# Reshaping a minibinder on a response regulator's receiver domain

The binder covered a mostly helical surface of a Desulfovibrionaceae response regulator that contains a CheY-like receiver domain and an AraC-type DNA-binding domain. Alanine, valine and leucine side chains formed a nonpolar patch there, with charged residues around it.

Target sequence: MNRPSVPADGAAPITSATPAAPAEGTMAPAAPPSSRRRRLLLAEDSESNRALVSLFLKNEPYDIAMAGTGREAVALFAAGPFDLVLMDMEMPEMDGCAATEAIRRLEAATGAAPTPVLMLSAHTFREYEERGRRAGCDGFLAKPINKATLVRILADLLAARPPAGPGRG

Starting binder, 82 residues in three helices: DAEKEVIEEIREVFREFMEEASGGNPDKFKRLKNRAIKRSIRAMRRFARSASEGDEEERKALRIRMRAAKKILNEIFKPEEQ

Predicted starting complex, target first:
């Protein structure tokens, strides 16, 4: 018996500690906040390069959809909003530029703001970069892809934009 | 989750297309292309149901997006010219 005026049952509100504590952790419904996860589209025909990017970004809060062709990338882009597109320029080269042009036309047709497109290229001479810029890309990343560079560029590009949306339809 | 399912379904549709078209003649390629595009559009519409169910504005926006996507997908699958 602890105290004369305190019922051990009520005074042992160990229960109060339990129920009160979880009040702050009311996030039980959905584990991660979907509006905080950025959605990336990676268009890359090399399975090893897709795996490499996935590995480099595994600790980043991104959802990454993978496309193995430019046509697949355009179809996936149409299915839902993405916050950024990583577009391999060398994946049938004309298809990568064509895929970016198609994305820009889709955005124009729907009134959507331009999604950042980062071209991945092993070629760095001016004419290659000019072709990508004419297709509508916003920047270039040299291959082979460096993890620190990739992480930094993505963070910079995404910080300048609000999330495309939760994607709940 | 629904968005991830649509993305995976579209990815599977195009994987199947690439496998079936790799040995086909031009007529088979065109038929398989049209089928893949139709399946992709259907998948997009099916999994957008929650957004279009009670929102007239969302349904209009979805319809515009799907029409644009179908037109663009048909254009980028033009193997005969260009």
């Amino acid at each position: 018996m602890n105290r004369p005026s305190v019922p051990a049952d009520g005074a042992a509100p160990i229960t109060s500690a339990t129920p009160a504590a979880p009040a702050e952790g009311t996030m039980a419904p959905a584990a991660p906040p979907s509006s905080r996860r950025r959605r990336l589209l990676l268009a890359e025909d090399s399975e090893s390069n897709r795996a490499l990017v996935s590995l480099f970004l595994k600790n980043e809060p991104y959802d990454i959809a993978m496309a193995g062709t430019g046509r697949e990338a355009v179809a996936l882009f149409a299915a839902g909003p993405f916050d950024l597109v990583l577009m391999d320029m060398e994946m049938p080269e004309m298809d990568g530029c064509a895929a970016t042009e198609a994305i820009r036309r889709l955005e124009a047709a729907t009134g959507a703001a331009p999604t950042p497109v980062l071209m991945l290229s092993a070629h760095t001479f001016r004419e290659y970069e000019e072709r990508g810029r004419r297709a509508g890309c916003d920047g270039f990343l040299a291959k082979p892809i460096n993890k620190a560079t990739l992480v930094r560029i993505l963070a910079d590009l995404l910080a300048a934009r609000p999330p495309a949306g939760p994607g709940r339809g | 989750d629904a968005e991830k399912e649509v993305i995976e379904e579209i990815r599977e549709v195009f994987r199947e297309f690439m496998e079936e078209a790799s040995g086909g003649n031009p007529d088979k390629f065109k038929r398989l292309k049209n089928r893949a595009i139709k399946r992709s559009i259907r998948a997009m519409r099916r999994f957008a149901r929650s957004a279009s169910e009670g929102d007239e504005e969302e349904r209009k926006a979805l319809r515009i997006r799907m029409r644009a996507a179908k037109k663009i997908l048909n254009e980028i699958f033009k193997p005969e010219e260009q």

The structures and binding effects described here came from prediction rather than experiment, and are best read as informed guesses. Each candidate was made from the best design so far, called the reference, and compared with it.

## Helix 1 and its target-facing side

The first candidate carried R15H, at a binder arginine with no consistent target contact. The substitution was predicted to impair binding. The variant could not be placed on the target with confidence, and the original contacts offered no explanation.

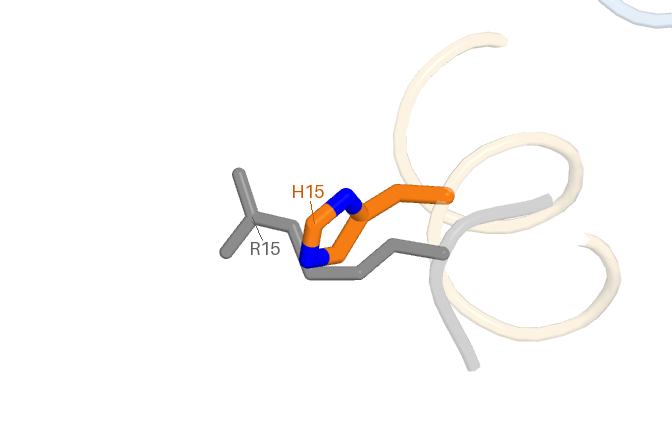
R15H overlaid on the earlier pose, with the old side chain gray and the new one orange; target residues, blue in these close-ups, are too distant to appear. Here and below, any dashes link polar atoms that lie close in one sampled model; the text goes by what most predictions agree on, which may be fewer bonds.

K4D reversed the charge of a binder lysine that also lacked a stable contact. This candidate was expected to be a weaker binder. Its placement was again uncertain, so the loss could not be traced to a particular interaction.

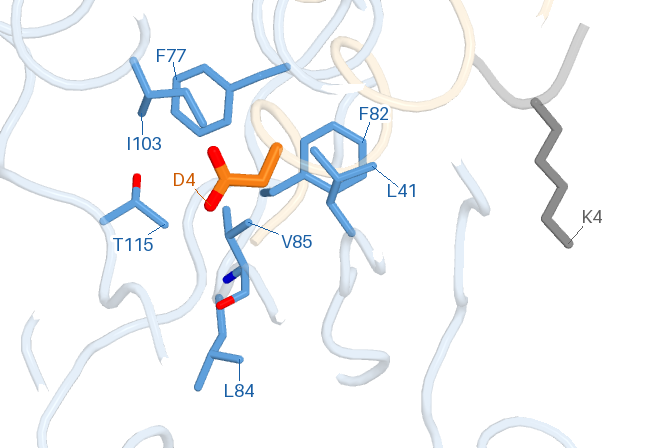
K4D overlaid on the earlier pose, with target residues including L41, F77 and F82.

R11M replaced an arginine that formed a salt bridge with target E72 and a hydrogen bond to the backbone of target M66, although it lay near the like charge of target R50. Binding was predicted to suffer. No reliable pose emerged, but methionine cannot reproduce those polar interactions, which suggested that position 11 needed a polar group.

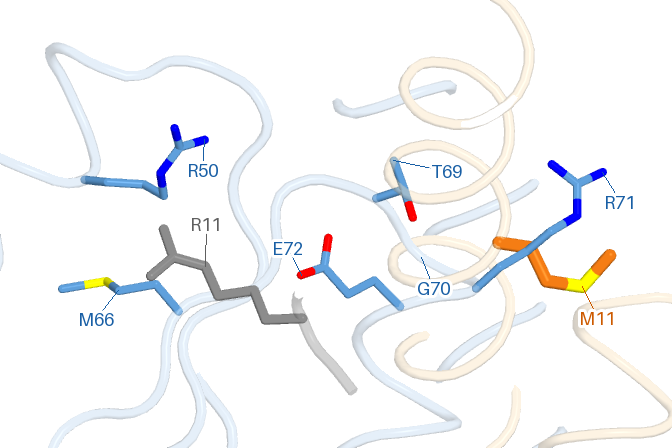
R11M overlaid on the earlier pose, with target R50, M66 and E72.

Farther along the helix, M18E changed a methionine that made no lasting contact. The result was expected to be a much stronger binder. The glutamate lay against target T69 and formed a salt bridge with target R71, despite the nearby negative charge of target E93. Binder R11 also gained contact with target L76 and was no longer close to target R50. Pairing a previously unengaged position with an opposite charge probably contributed to the gain. M18E entered the reference.

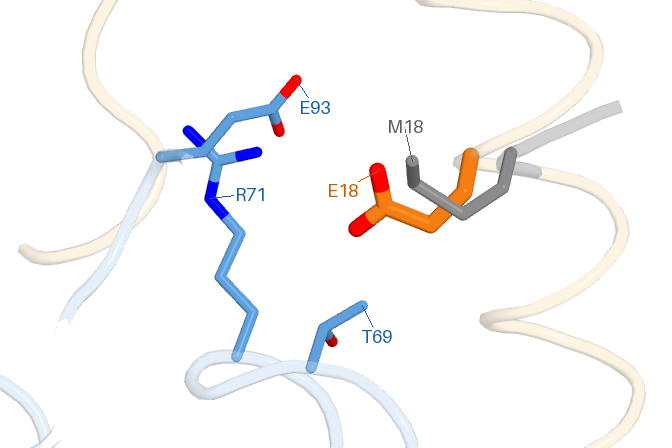
M18E with target T69, R71 and E93.

F14V shrank a phenylalanine that rested on target R71, E72 and A75. Predicted binding was essentially unchanged. Valine retained the contacts with R71 and E72, while binder F17 reached target R71 and binder E18 hydrogen-bonded to target T69. These adjustments may have offset the loss of A75 and of some packing elsewhere. The reference kept phenylalanine.

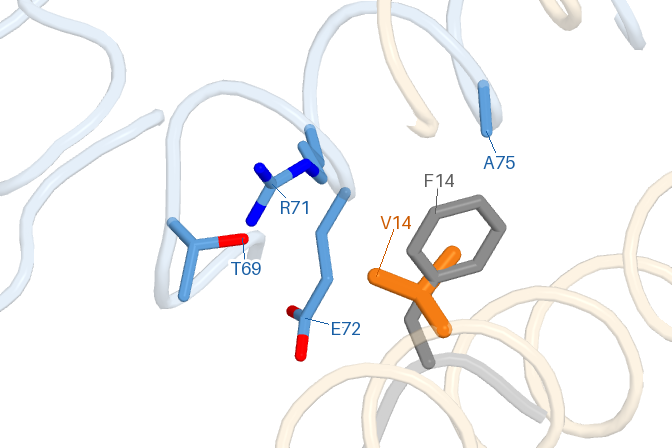
F14V with target R71, E72 and A75.

The next candidate combined I7L/R11S. Binder I7 had touched target A65 and L76, while R11 had engaged target M66, E72 and L76. Together, the substitutions were predicted to improve binding. Leucine lay against target L76 and F82, serine hydrogen-bonded to target E72, and binder L73 gained contact with target V74. Unlike methionine, serine could preserve a polar link to E72, and leucine may have fitted the nonpolar patch better, although their contributions could not be separated. Both were carried forward.

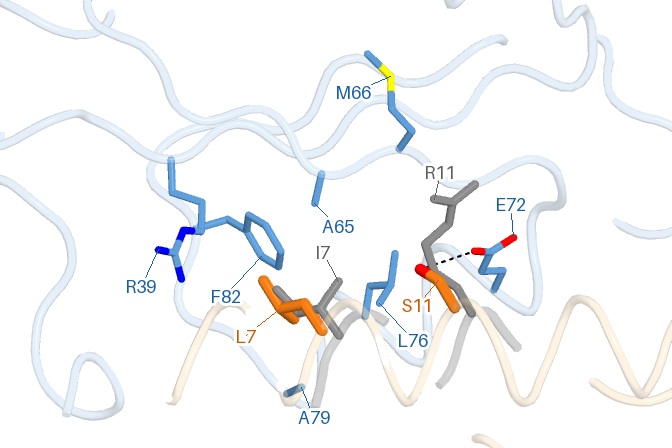
I7L/R11S with target A65, M66, E72, L76 and F82.

## Helix 2 and the nonpolar patch

A36M enlarged an alanine in binder helix 2 that had no regular target partner. A weaker binder was expected. Methionine found no partner either. Binder F47 gained contacts with target G80 and P81, but binder E18 lost target T69 and R71, and binder I72 lost target A102. The larger side chain may have acted indirectly, by shifting how the helices met the target.

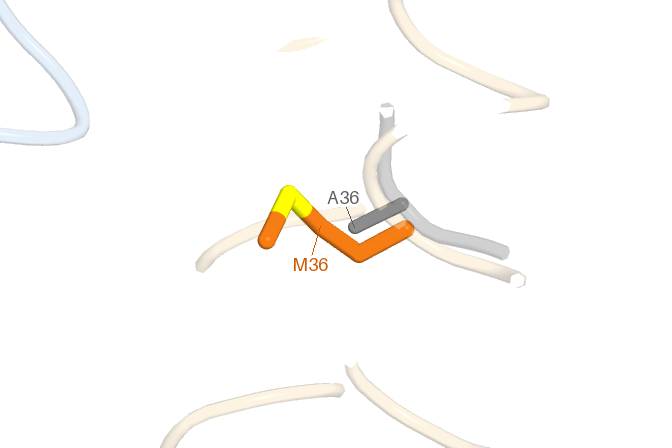
A36M, with no target residue near enough to be drawn.

L7E/I10V altered neighboring turns of helix 1, where L7 touched target L76 and F82, and I10 touched target A75 and L76. The pair was predicted to impair binding. Valine kept the isoleucine's partners. Glutamate formed a salt bridge with target R39 but lost F82, and binder E3 stopped packing against R39. A charge on the nonpolar patch may have cost more than the new bridge returned, though the smaller valine could also have contributed.

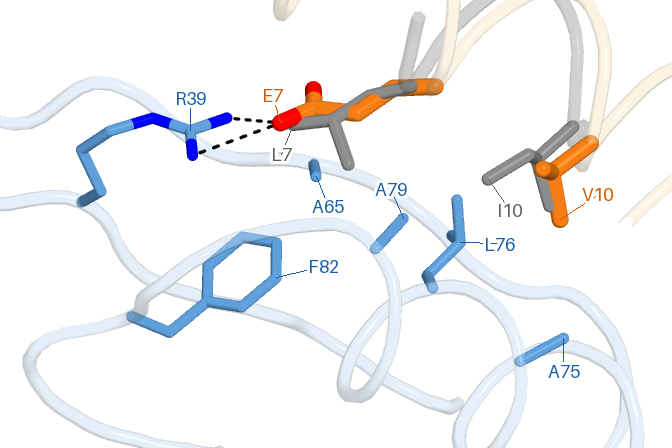
L7E/I10V with target R39, A75, L76 and F82.

## The edges of the interface

In binder helix 3, I64E/E75K changed an isoleucine that grazed target A109 and T110 and a glutamate that formed a salt bridge with target R105. This candidate was expected to be a weaker binder. E64 only brushed target T110, and K75 had no persistent contact. Replacing the arginine's acidic partner with a positive residue was a plausible cause, but neither substitution was tested alone.

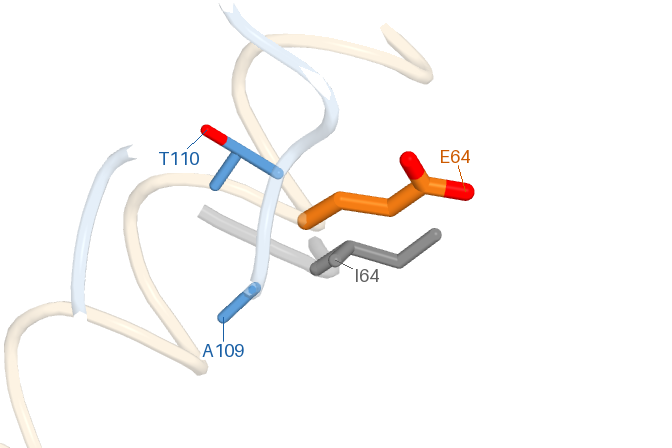
I64E with target A109 and T110.

Near the binder's N-terminus, E3L replaced a glutamate that both packed against target R39 and formed a salt bridge with it. The substitution was predicted to improve binding. Leucine lay against target R39 and G80, and binder D1 took over the salt bridge. Elsewhere, binder I76 gained a backbone hydrogen bond to target R71, while binder E18 lost its bridge to that residue. Arginine has a nonpolar stem and a charged tip, and the new arrangement at R39 apparently suited both. E3L joined the reference.

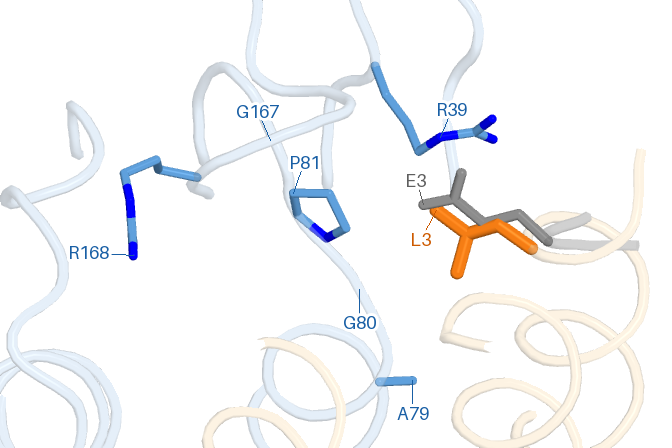
E3L with target R39, G80 and P81.

## Around target R71 and R105

F14N put a small polar side chain in place of the ring that covered target R71, E72 and A75. Weaker binding was predicted. Asparagine touched only E72, and binder I76 lost its backbone hydrogen bond to R71, although binder E18 regained its salt bridge. Since valine had been tolerated, nonpolar character probably mattered more here than an aromatic ring.

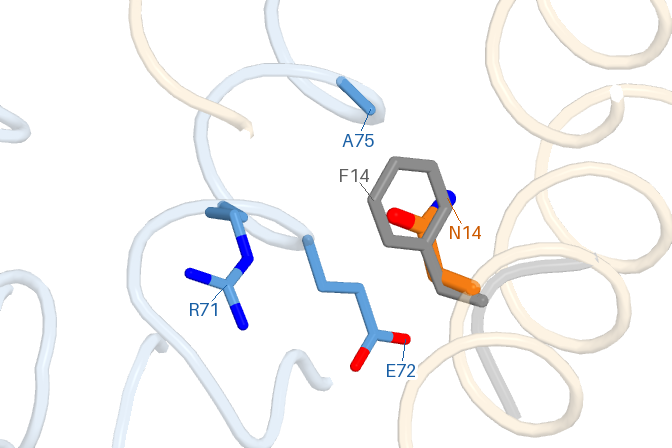
F14N with target R71, E72 and A75, the old binder overlaid on the new pose.

I72V trimmed a binder isoleucine that sat against target A102, R105 and L106. The candidate was expected to bind about as well as the reference. Valine lost R105 but kept A102 and L106, apparently preserving enough nonpolar contact. The substitution was not retained.

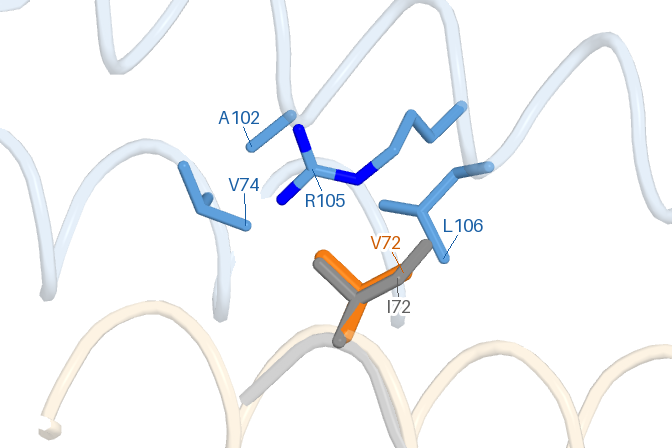
I72V with target A102, R105 and L106.

L3F/I76H changed opposite ends of the binder. L3 had touched target R39 and G80, while I76 had packed against target R71, V74 and M94 and made the backbone hydrogen bond to R71. The pair was predicted to impair binding severely. Phenylalanine kept the leucine's partners and added target F82, though binder D1 lost its salt bridge. Histidine retained only M94. A polar ring that fitted the isoleucine's site poorly was the likelier cause, but L3F could not be excluded. Binder E18 again recovered its bridge to R71, so that bridge alone evidently did not ensure a favorable prediction.

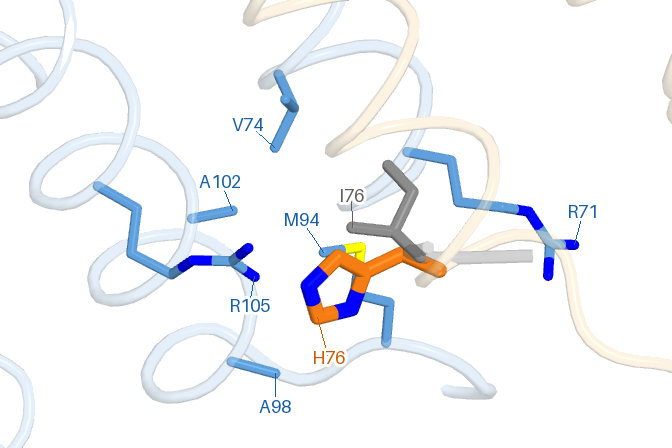
I76H with target R71, V74 and M94.

## The periphery of the binder

K60R exchanged positive side chains at a helix 3 position with no sustained target contact. No appreciable change in binding was predicted. Arginine also stayed clear of the target, as might be expected of a conservative change outside the interface, and the reference kept lysine.

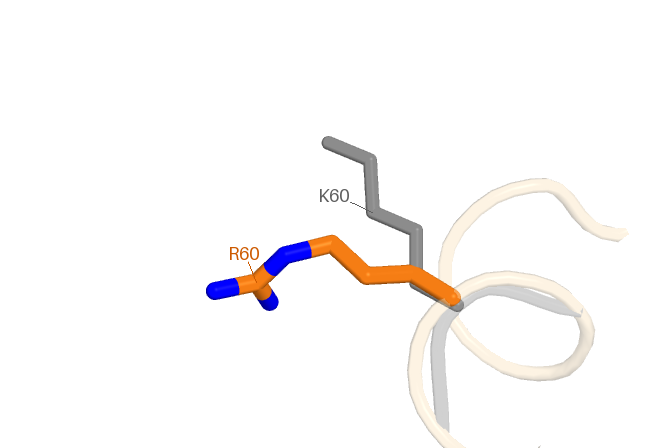
K60R, with no target residue within drawing range.

V6H/A51Q/L62I/P79Y changed a binder valine that grazed target A79, together with three residues that had no consistent contacts. This candidate was expected to be a stronger binder. Histidine rested against target A79, while the other new side chains remained unengaged. Binder L7 also reached A79, binder E18 regained its salt bridge with target R71, and binder L3 lost target G80. Fuller coverage of the small alanine may have helped, but no single substitution could be credited. All four were kept.

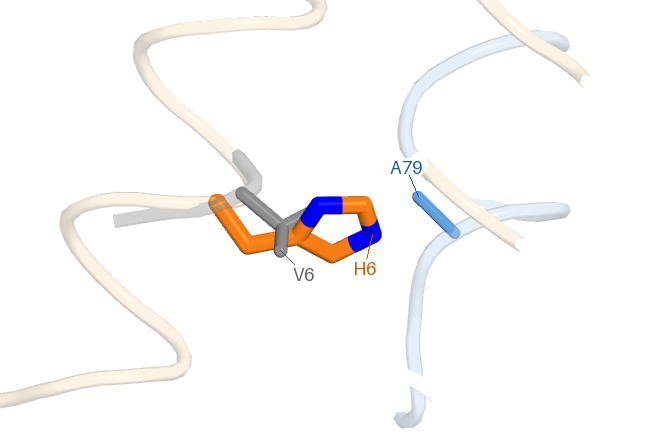
V6H with target A79.

## The complex as a whole

The best design carried E3L/V6H/I7L/R11S/M18E/A51Q/L62I/P79Y. It had a confidently modelled interface and was expected to be a much stronger binder than the starting design.

Final sequence: DALKEHLEEISEVFREFEEEASGGNPDKFKRLKNRAIKRSIRAMRRFARSQSEGDEEERKAIRIRMRAAKKILNEIFKYEEQ

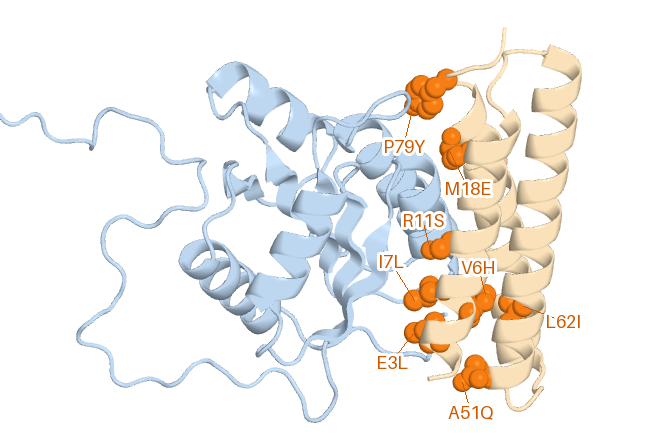
The final complex, with the target pale blue, the binder pale orange and the side chains that differ from the start as orange spheres.

The predictions favored nonpolar side chains over the target's central patch. Binder L7, I10, F14, M44 and L73 together covered target A75, L76, A78, A79 and F82, with H6 also on A79. Binder I76 lay on target V74 and M94, I72 on target L106, and L3 and F77 against target R39 and R71, respectively. Valine was tolerated at binder positions 14 and 72.

Around that patch, the predictions favored complementary polar groups: a hydrogen-bond donor at binder position 11 for target E72, and glutamates at 18 and 75 for target R71 and R105. They disfavored methionine at 11 and asparagine at 14. Less certainly, because these came in pairs, they argued against the substitutions L7E, I10V, I64E, E75K, L3F and I76H, with a charge at 7, a charge reversal at 75 and a polar ring at 76 the likeliest liabilities. Positions without target contacts also called for care, since K4D, R15H and A36M were each predicted to impair binding.